# Designing a minibinder against a Bacillota GTP-binding protein

The target is a GTP-binding protein from Bacillota, and the sequence used here may be just one domain of it. The site lies mostly on β-strands, where hydrophobic side chains sit among basic ones, with a loop alongside.

Target sequence: RHHHHDHGEDCTCGCHDHEHHHHHHADEVFTSWGMETIVPVTRDQLEDILKRLADTKEFGDVLRAKGMLPTENPGEWLYFDLVPQQYEIRQGRPDYTGKVCVIGASLKEEELNSLFGRG

Starting binder, a helical chain of 72 residues: QPLSPSQRAFLEIAQKAWDGQSAEGFRFIQDALRGEPPPDEKFFADHPDALEDYRRNPDEYRRLLRELLISQ

Structure prediction before any mutation:
């Protein structure tokens, strides 16, 4: 009688070498995607990213997103909050790595990876 | 089904971490959504019963967290 872990999903970390596993649960409505990065963004790049996240379905049904990302200026990081059709960007404190979290339904992981420069 | 006191405490911790502007709070949320590594237990400092319940039921707490964040 061996019980498998159920839904411990790690699709929120794009650093994994993949395995041929389906990371889905029949009864889940919402999922999440996330990443860490050291790749800087400009404010203009982030505006374009967030407009696409907030205003289109290119990445699935995005319901919330938050993050903080480095810029070319080591003392300036950009923090963002996003809901459907709206986002805010503000300057915030530096940290060790940039971080992004996206929550929604039917999220398209490969497209999200490409959008945030994961490559 | 109504939330237990431990579940409510966890969701209060998570709400504060999600609303905050700190990288540490954001890391807590990412680790809790992912489940590995486990989220930093210092966030449970005022709620040791919630930490113990979380340890026994990590997948249920992850599900509750997703639902919390979507309902914002």
């Amino acid at each position: 009688r061996h019980h498998h872990h159920d839904h411990g999903e790690d699709c929120t970390c794009g650093c994994h070498d993949h395995e041929h596993h389906h990371h889905h649960h029949a009864d889940e409505v919402f999922t999440s995607w996330g990443m860490e990065t050291i790749v800087p963004v400009t404010r203009d790049q982030l505006e374009d990213i967030l407009k696409r996240l907030a205003d289109t379905k290119e990445f699935g049904d995005v319901l919330r997103a938050k993050g903080m990302l480095p810029t070319e200026n080591p003392g300036e990081w950009l923090y963002f909050d996003l809901v459907p059709q709206q986002y805010e960007i503000r300057q915030g404190r530096p940290d060790y790595t940039g971080k992004v979290c996206v929550i929604g339904a039917s999220l398209k992981e490969e497209e999200l990876n490409s959008l945030f420069g994961r490559g | 089904q109504p939330l237990s006191p431990s579940q409510r405490a966890f969701l209060e911790i998570a709400q504060k971490a999600w609303d905050g502007q700190s990288a540490e709070g954001f890391r807590f949320i990412q680790d809790a959504l992912r489940g590995e590594p486990p989220p930093d237990e210092k966030f449970f400092a005022d709620h040791p019963d919630a930490l113990e319940d979380y340890r026994r039921n990590p997948d249920e707490y992850r599900r509750l967290l997703r639902e919390l964040l979507i309902s914002q």

All structures and outcomes here are model predictions, untested by experiment. Each step makes one binder mutation and compares it with the baseline, the best design up to that point.

## Binder helices along the target's strands

Step 1 is L69A, in helix 4, and it is predicted to diminish binding. The binder's Leu69 rests against the target's Ile103, while the alanine variant has no reliable docked position. A methyl group is probably too short to cover that hydrophobic neighbor, and the starting design remains the baseline.

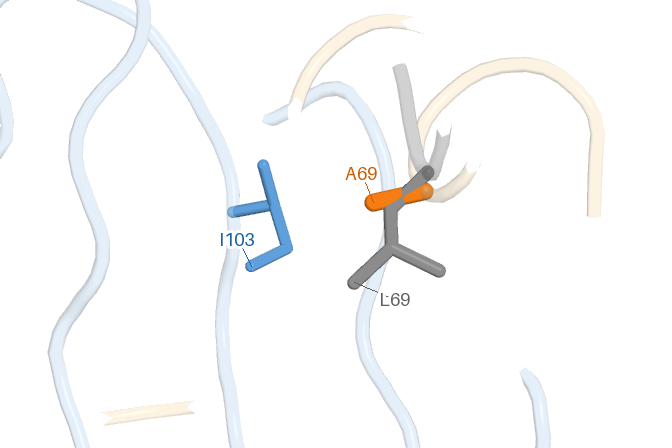
L69A beside the target's Ile103, with the old side chain in gray, the new one in orange and target residues in blue. In every panel, a dashed line is a polar contact in that particular model; some don't hold up in repeat predictions, and the text doesn't count them.

Step 2 tries R34F in helix 2, with a predicted drop in binding. The binder's Arg34 has no lasting contact with the target, yet with phenylalanine the complex becomes uncertain. Direct contacts do not explain this, and arginine stays.

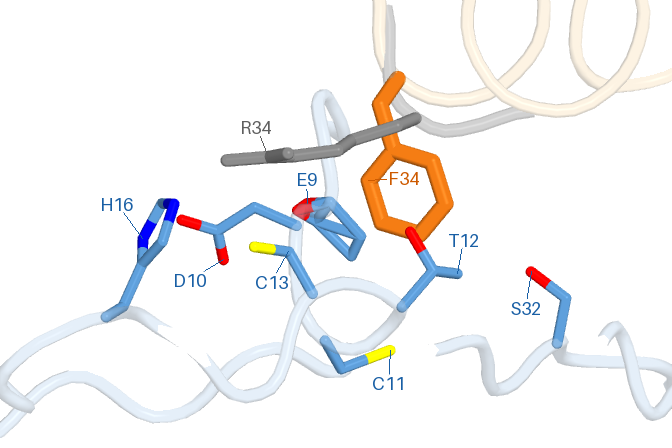
R34F laid onto the earlier pose, with the target's Glu9, Asp10, His16 and Ser32 among the residues drawn.

In step 3, F26V in helix 2 is predicted to leave binding about the same. The binder's Phe26 lies across the target's Lys66, Gly67, Met68, Lys99, Val100 and Cys101. The valine variant docks differently, with the smaller side chain meeting the target's Phe30, Leu63 and Ala105. It appears to trade one hydrophobic patch for another, so this is no evidence that valine can fill the ring's place. The baseline is unchanged.

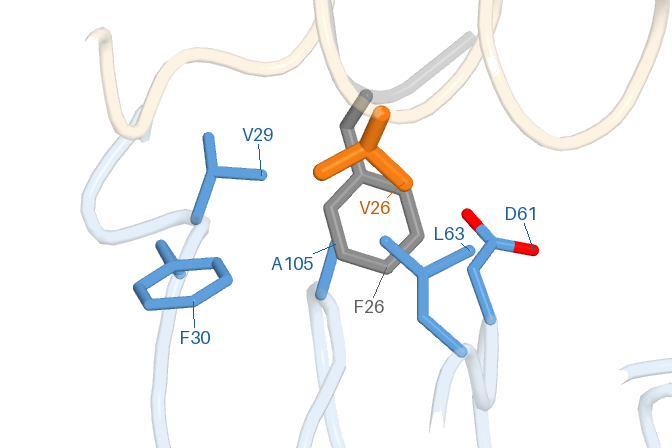
F26V with the old binder laid onto the new pose, near the target's Phe30, Leu63 and Ala105.

Step 4, A23V in the same helix, is predicted to diminish binding sharply. The binder's Ala23 touches the target's Asp95, and with valine no convincing complex forms. The branched side chain may crowd a close approach, and it also suits a helix less well. Alanine is kept.

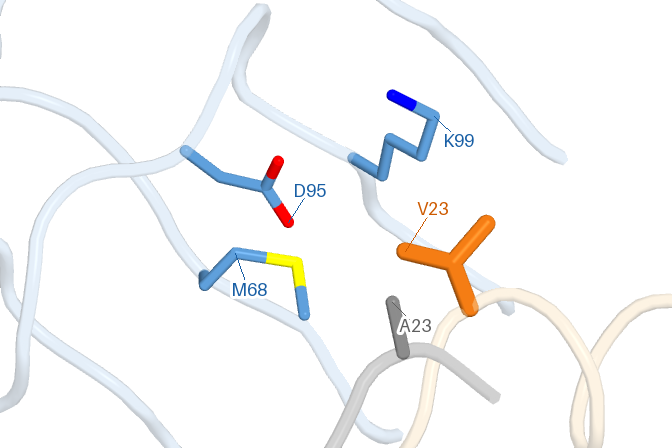
A23V near the target's Met68, Asp95 and Lys99.

Step 5 makes W18L in helix 1, and predicted binding falls steeply. The binder's Trp18 lies against the target's Arg64 and Lys66, with a backbone hydrogen bond to the latter. The leucine variant cannot be placed with confidence. A broad indole pairs well with long basic side chains, and leucine probably offers them too little surface, so tryptophan stays.

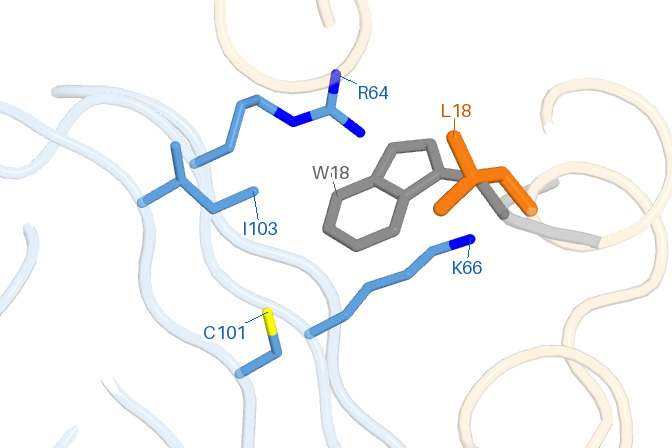
W18L laid onto the earlier pose, beside the target's Arg64, Lys66, Cys101 and Ile103.

## Helix 4, helix 2 and the turn out of helix 1

Step 6 is R66Q, in helix 4, and it is predicted to boost binding. Both arginine and glutamine touch the target's Phe30, but the binder shifts. Its Trp18 reaches the target's Cys101, while its Asp19 forms a salt bridge with the target's Lys66 and its Gln21 leans on that same lysine. In exchange, binder Phe26 leaves target Met68, and binder Ile70 leaves target Ile103. The shorter, neutral side chain may let the whole binder settle better. This variant becomes the baseline.

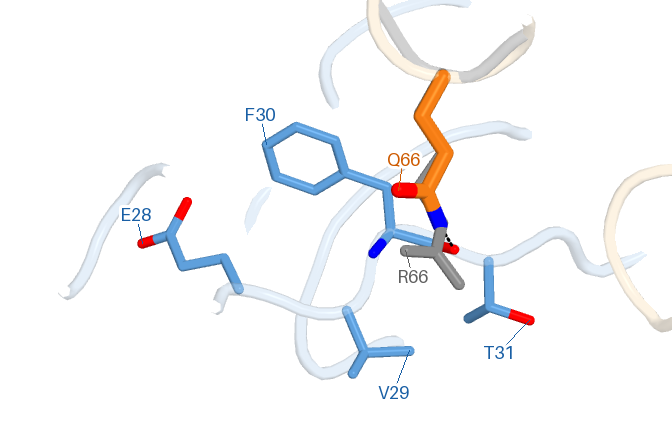
R66Q with the old binder laid onto the new pose, beside the target's Glu28, Val29, Phe30 and Thr31.

In step 7, F26T in helix 2 is predicted to diminish binding greatly. The baseline's Phe26 covers the target's Lys66, Gly67 and Cys101, whereas the threonine variant finds no dependable position. Threonine resembles valine in shape but is polar, so it may be poor both at replacing the ring and at finding another hydrophobic patch. Phenylalanine is retained.

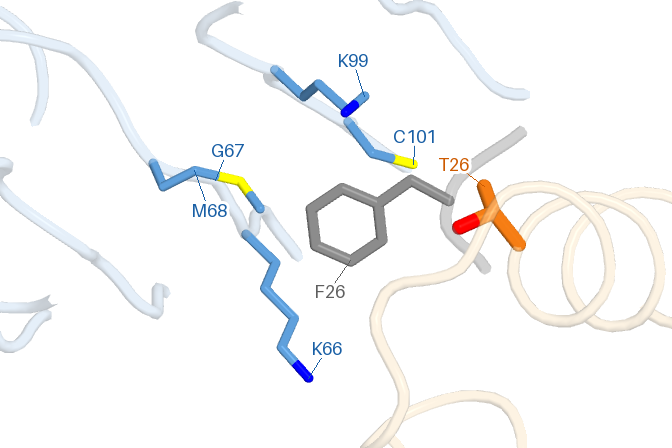
F26T among the target's Lys66, Gly67, Met68, Lys99 and Cys101.

Step 8 introduces Q21R in the loop after helix 1, with a large predicted loss of binding. The binder's Gln21 sits against the target's Lys66, and arginine leaves the docking unresolved. A longer, positive side chain is likely unwelcome near the target's Lys66 and Arg90, and it is not carried forward.

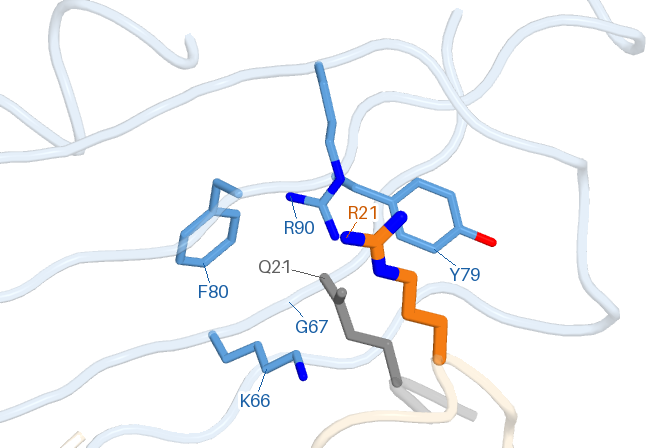
Q21R near the target's Lys66, Gly67, Tyr79, Phe80 and Arg90.

Step 9, G20S at the end of helix 1, is predicted to boost binding greatly. Neither glycine nor serine makes steady contact with the target. However, the neighboring Gln21 now meets the target's Met68 and Tyr79, and the binder's Phe26 regains Met68. Serine restricts the backbone more than glycine does, so it may steady the turn that presents these side chains. Ser20 joins Gln66 in the new baseline.

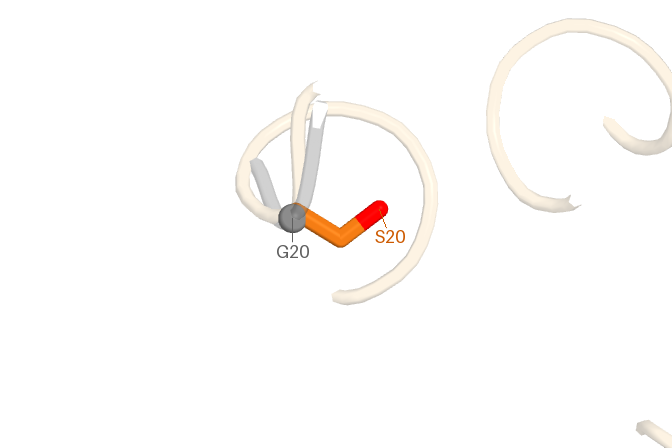
G20S, with no target residue close enough to be drawn.

## The binder's Gln30 and helix 4

Step 10 is Q30W, in helix 2, and it is predicted to diminish binding severely. The binder's Gln30 touches the target's Cys101. With tryptophan the binder docks another way, putting the indole against the target's Phe30, Asp61 and Leu63. The ring may be too bulky for the original arrangement, and its new contacts do not appear to compensate. Glutamine stays.

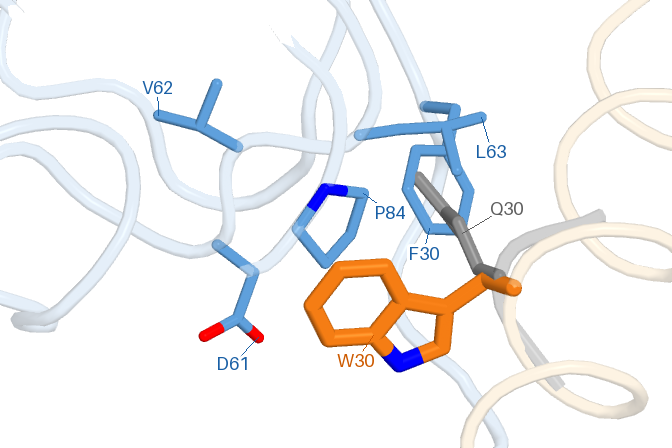
Q30W with the old binder laid onto the new pose, near the target's Phe30, Asp61 and Leu63.

In step 11, Q66R returns arginine to helix 4, and predicted binding drops sharply. The binder's Gln66 both touches the target's Phe30 and hydrogen-bonds to its backbone. Arginine still touches Phe30, but reaches on to the target's Glu28 and bonds to that backbone instead. Together with step 6, this suggests that glutamine's length and neutral amide suit this edge better. The baseline keeps Gln66.

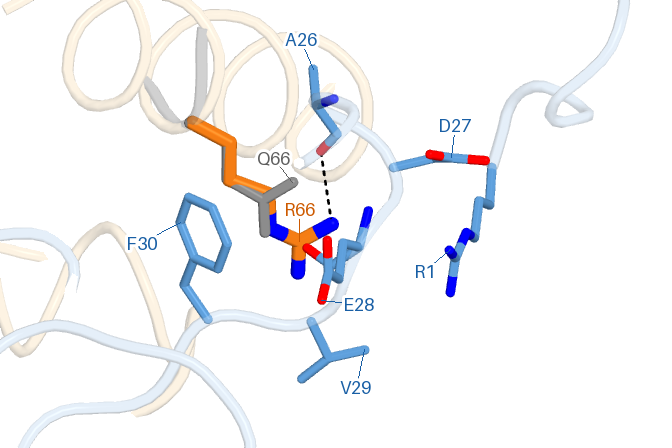
Q66R with the old binder laid onto the new pose, beside the target's Glu28, Val29 and Phe30.

Step 12 tries R62I, also in helix 4, and is predicted to diminish binding. The binder's Arg62 only grazes the target's Val29, and isoleucine makes no steady contact. Elsewhere, the binder's Gln21 loses its hydrogen bond to the target's Arg90. That distant loss may account for the result, though the contacts do not show how it arises. Arg62 remains.

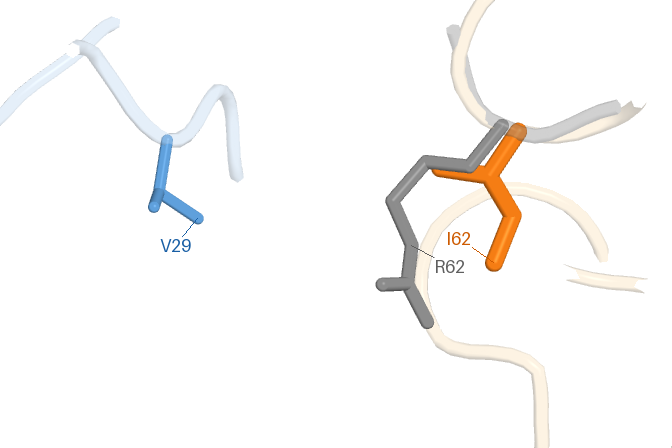
R62I near the target's Val29.

Step 13 makes I70A near the end of helix 4, giving a predicted boost in binding. Alanine keeps the contact that isoleucine had with the target's Phe30, and the binder's Trp18 adds one with the target's Ala65. A small side chain that favors helices may allow a closer fit. Ala70 is carried into the baseline with Ser20 and Gln66.

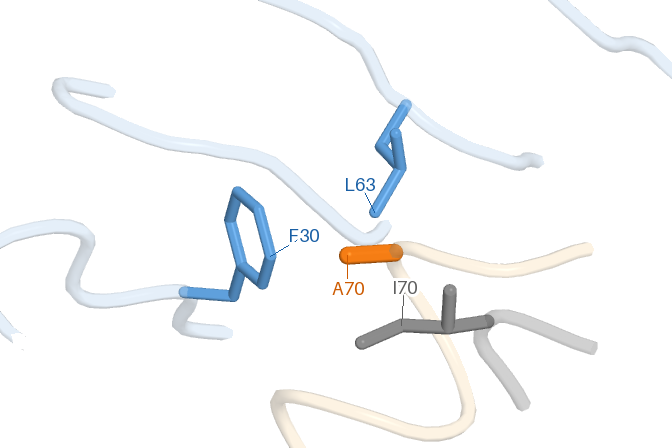
I70A beside the target's Phe30 and Leu63.

## The binder's Gln21 loop and helix 2

Step 14 applies the loop mutation Q21R to this baseline, and it is predicted to diminish binding drastically. The binder's Gln21 now nestles against the target's Lys66, Met68 and Tyr79, hydrogen-bonding to Arg90 and to the backbones of Gly67 and Phe80. The arginine variant docks differently, with the new side chain just brushing the target's Val29, Phe30 and Ile103. An amide can both donate and accept hydrogen bonds, whereas arginine's side chain only donates and adds positive charge to a basic pocket. That mismatch would fit step 8 too, and glutamine is kept.

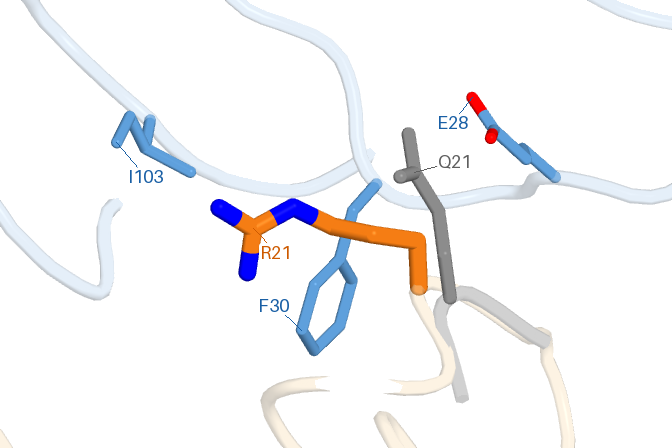
Q21R with the old binder laid onto the new pose, near the target's Glu28, Phe30 and Ile103.

In step 15, D31S in helix 2 has little predicted effect on binding. Neither side chain engages the target consistently, although the binder's Gln72 loses a backbone hydrogen bond to the target's Arg64. The position seems to tolerate either small polar residue, and the baseline stands.

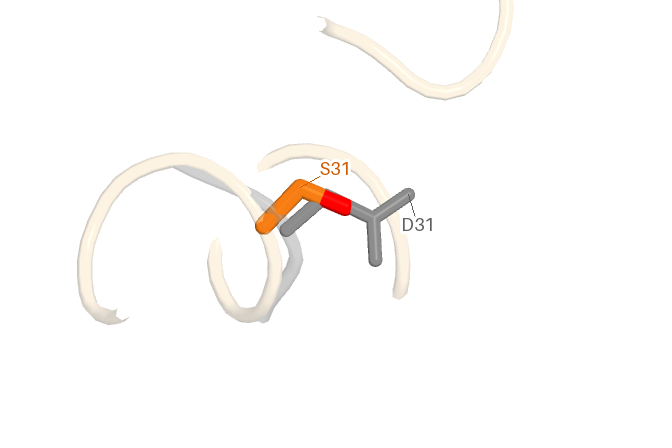
D31S, with no target residue near enough to be shown.

Step 16 tests F26T in helix 2 of the current baseline, where it is predicted to diminish binding heavily. Phenylalanine spans the target's Lys66, Gly67, Met68, Lys99, Val100 and Cys101, but threonine reaches only Lys66. The binder shifts, and its Trp18 gives up the target's Ala65 and Lys66 for a contact with Leu63 and a backbone hydrogen bond to Arg64. The binder's Gln21 picks up a backbone bond to the target's Lys66. As with the other replacements at position 26, the original pose is not preserved, suggesting that the ring anchors it. Phe26 stays.

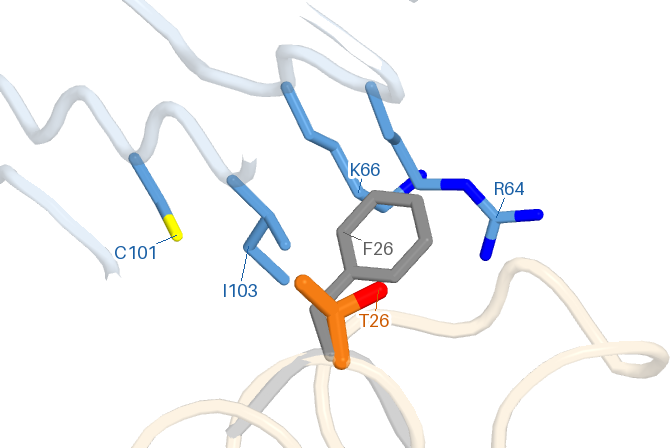
F26T with the old binder laid onto the new pose, near the target's Arg64, Lys66, Cys101 and Ile103.

Step 17 is R34V, in helix 2, and the predicted loss of binding is large. Neither residue holds a contact with the target. The binder's Gln30 gains one with the target's Ser32, while its Gln66 loses the hydrogen bond to the backbone of target Phe30. Since phenylalanine also fares poorly here, a polar, helix-friendly residue may support the binder's shape, but the contacts leave the cause open. Arg34 is retained.

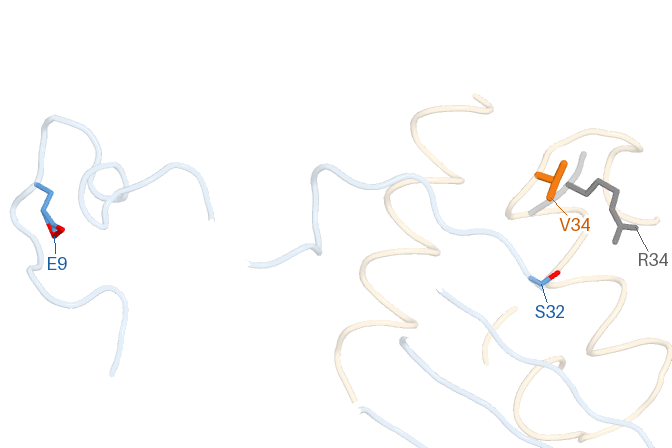
R34V near the target's Glu9 and Ser32.

## The whole interface

The best design is the one from step 13, carrying G20S, R66Q and I70A. It is predicted to bind far better than the starting design, and its interface is modelled with confidence.

Final sequence: QPLSPSQRAFLEIAQKAWDSQSAEGFRFIQDALRGEPPPDEKFFADHPDALEDYRRNPDEYRRLLQELLASQ

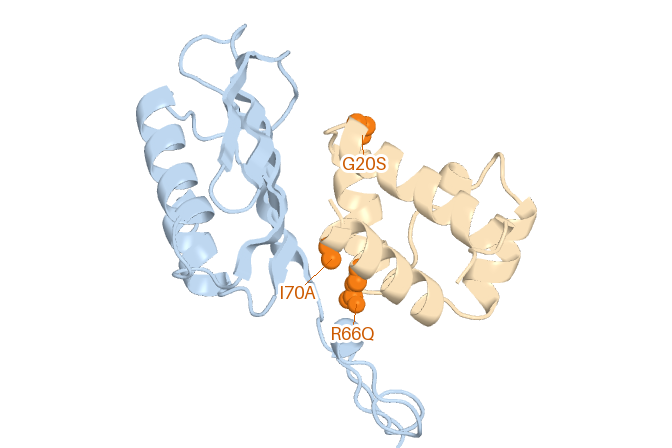
The final complex, with the target in pale blue, the binder in pale orange and the side chains that differ from the start as orange spheres.

The predictions favor large aromatic side chains at binder positions 18 and 26. Trp18 covers the target's Arg64, Ala65, Lys66, Cys101 and Ile103, while Phe26 spans the strand segments from Lys66 to Met68 and from Lys99 to Cys101. Between them in the binder, Gln21 supplies a neutral amide for the target's Arg90 and nearby backbone, apparently helped by Ser20.

On helix 4, they favor glutamine at 66 to bond with the backbone of the target's Phe30, a small alanine at 70 beside that ring, and leucine at 69 to cover the target's Ile103.

The changes to avoid, by these predictions, are arginine at binder position 21 or 66, extra bulk at 23 or 30, smaller side chains at 18 or 69, and threonine at 26. They also favor keeping the binder's Arg34 and Arg62 over hydrophobic replacements, even though both make little or no contact with the target.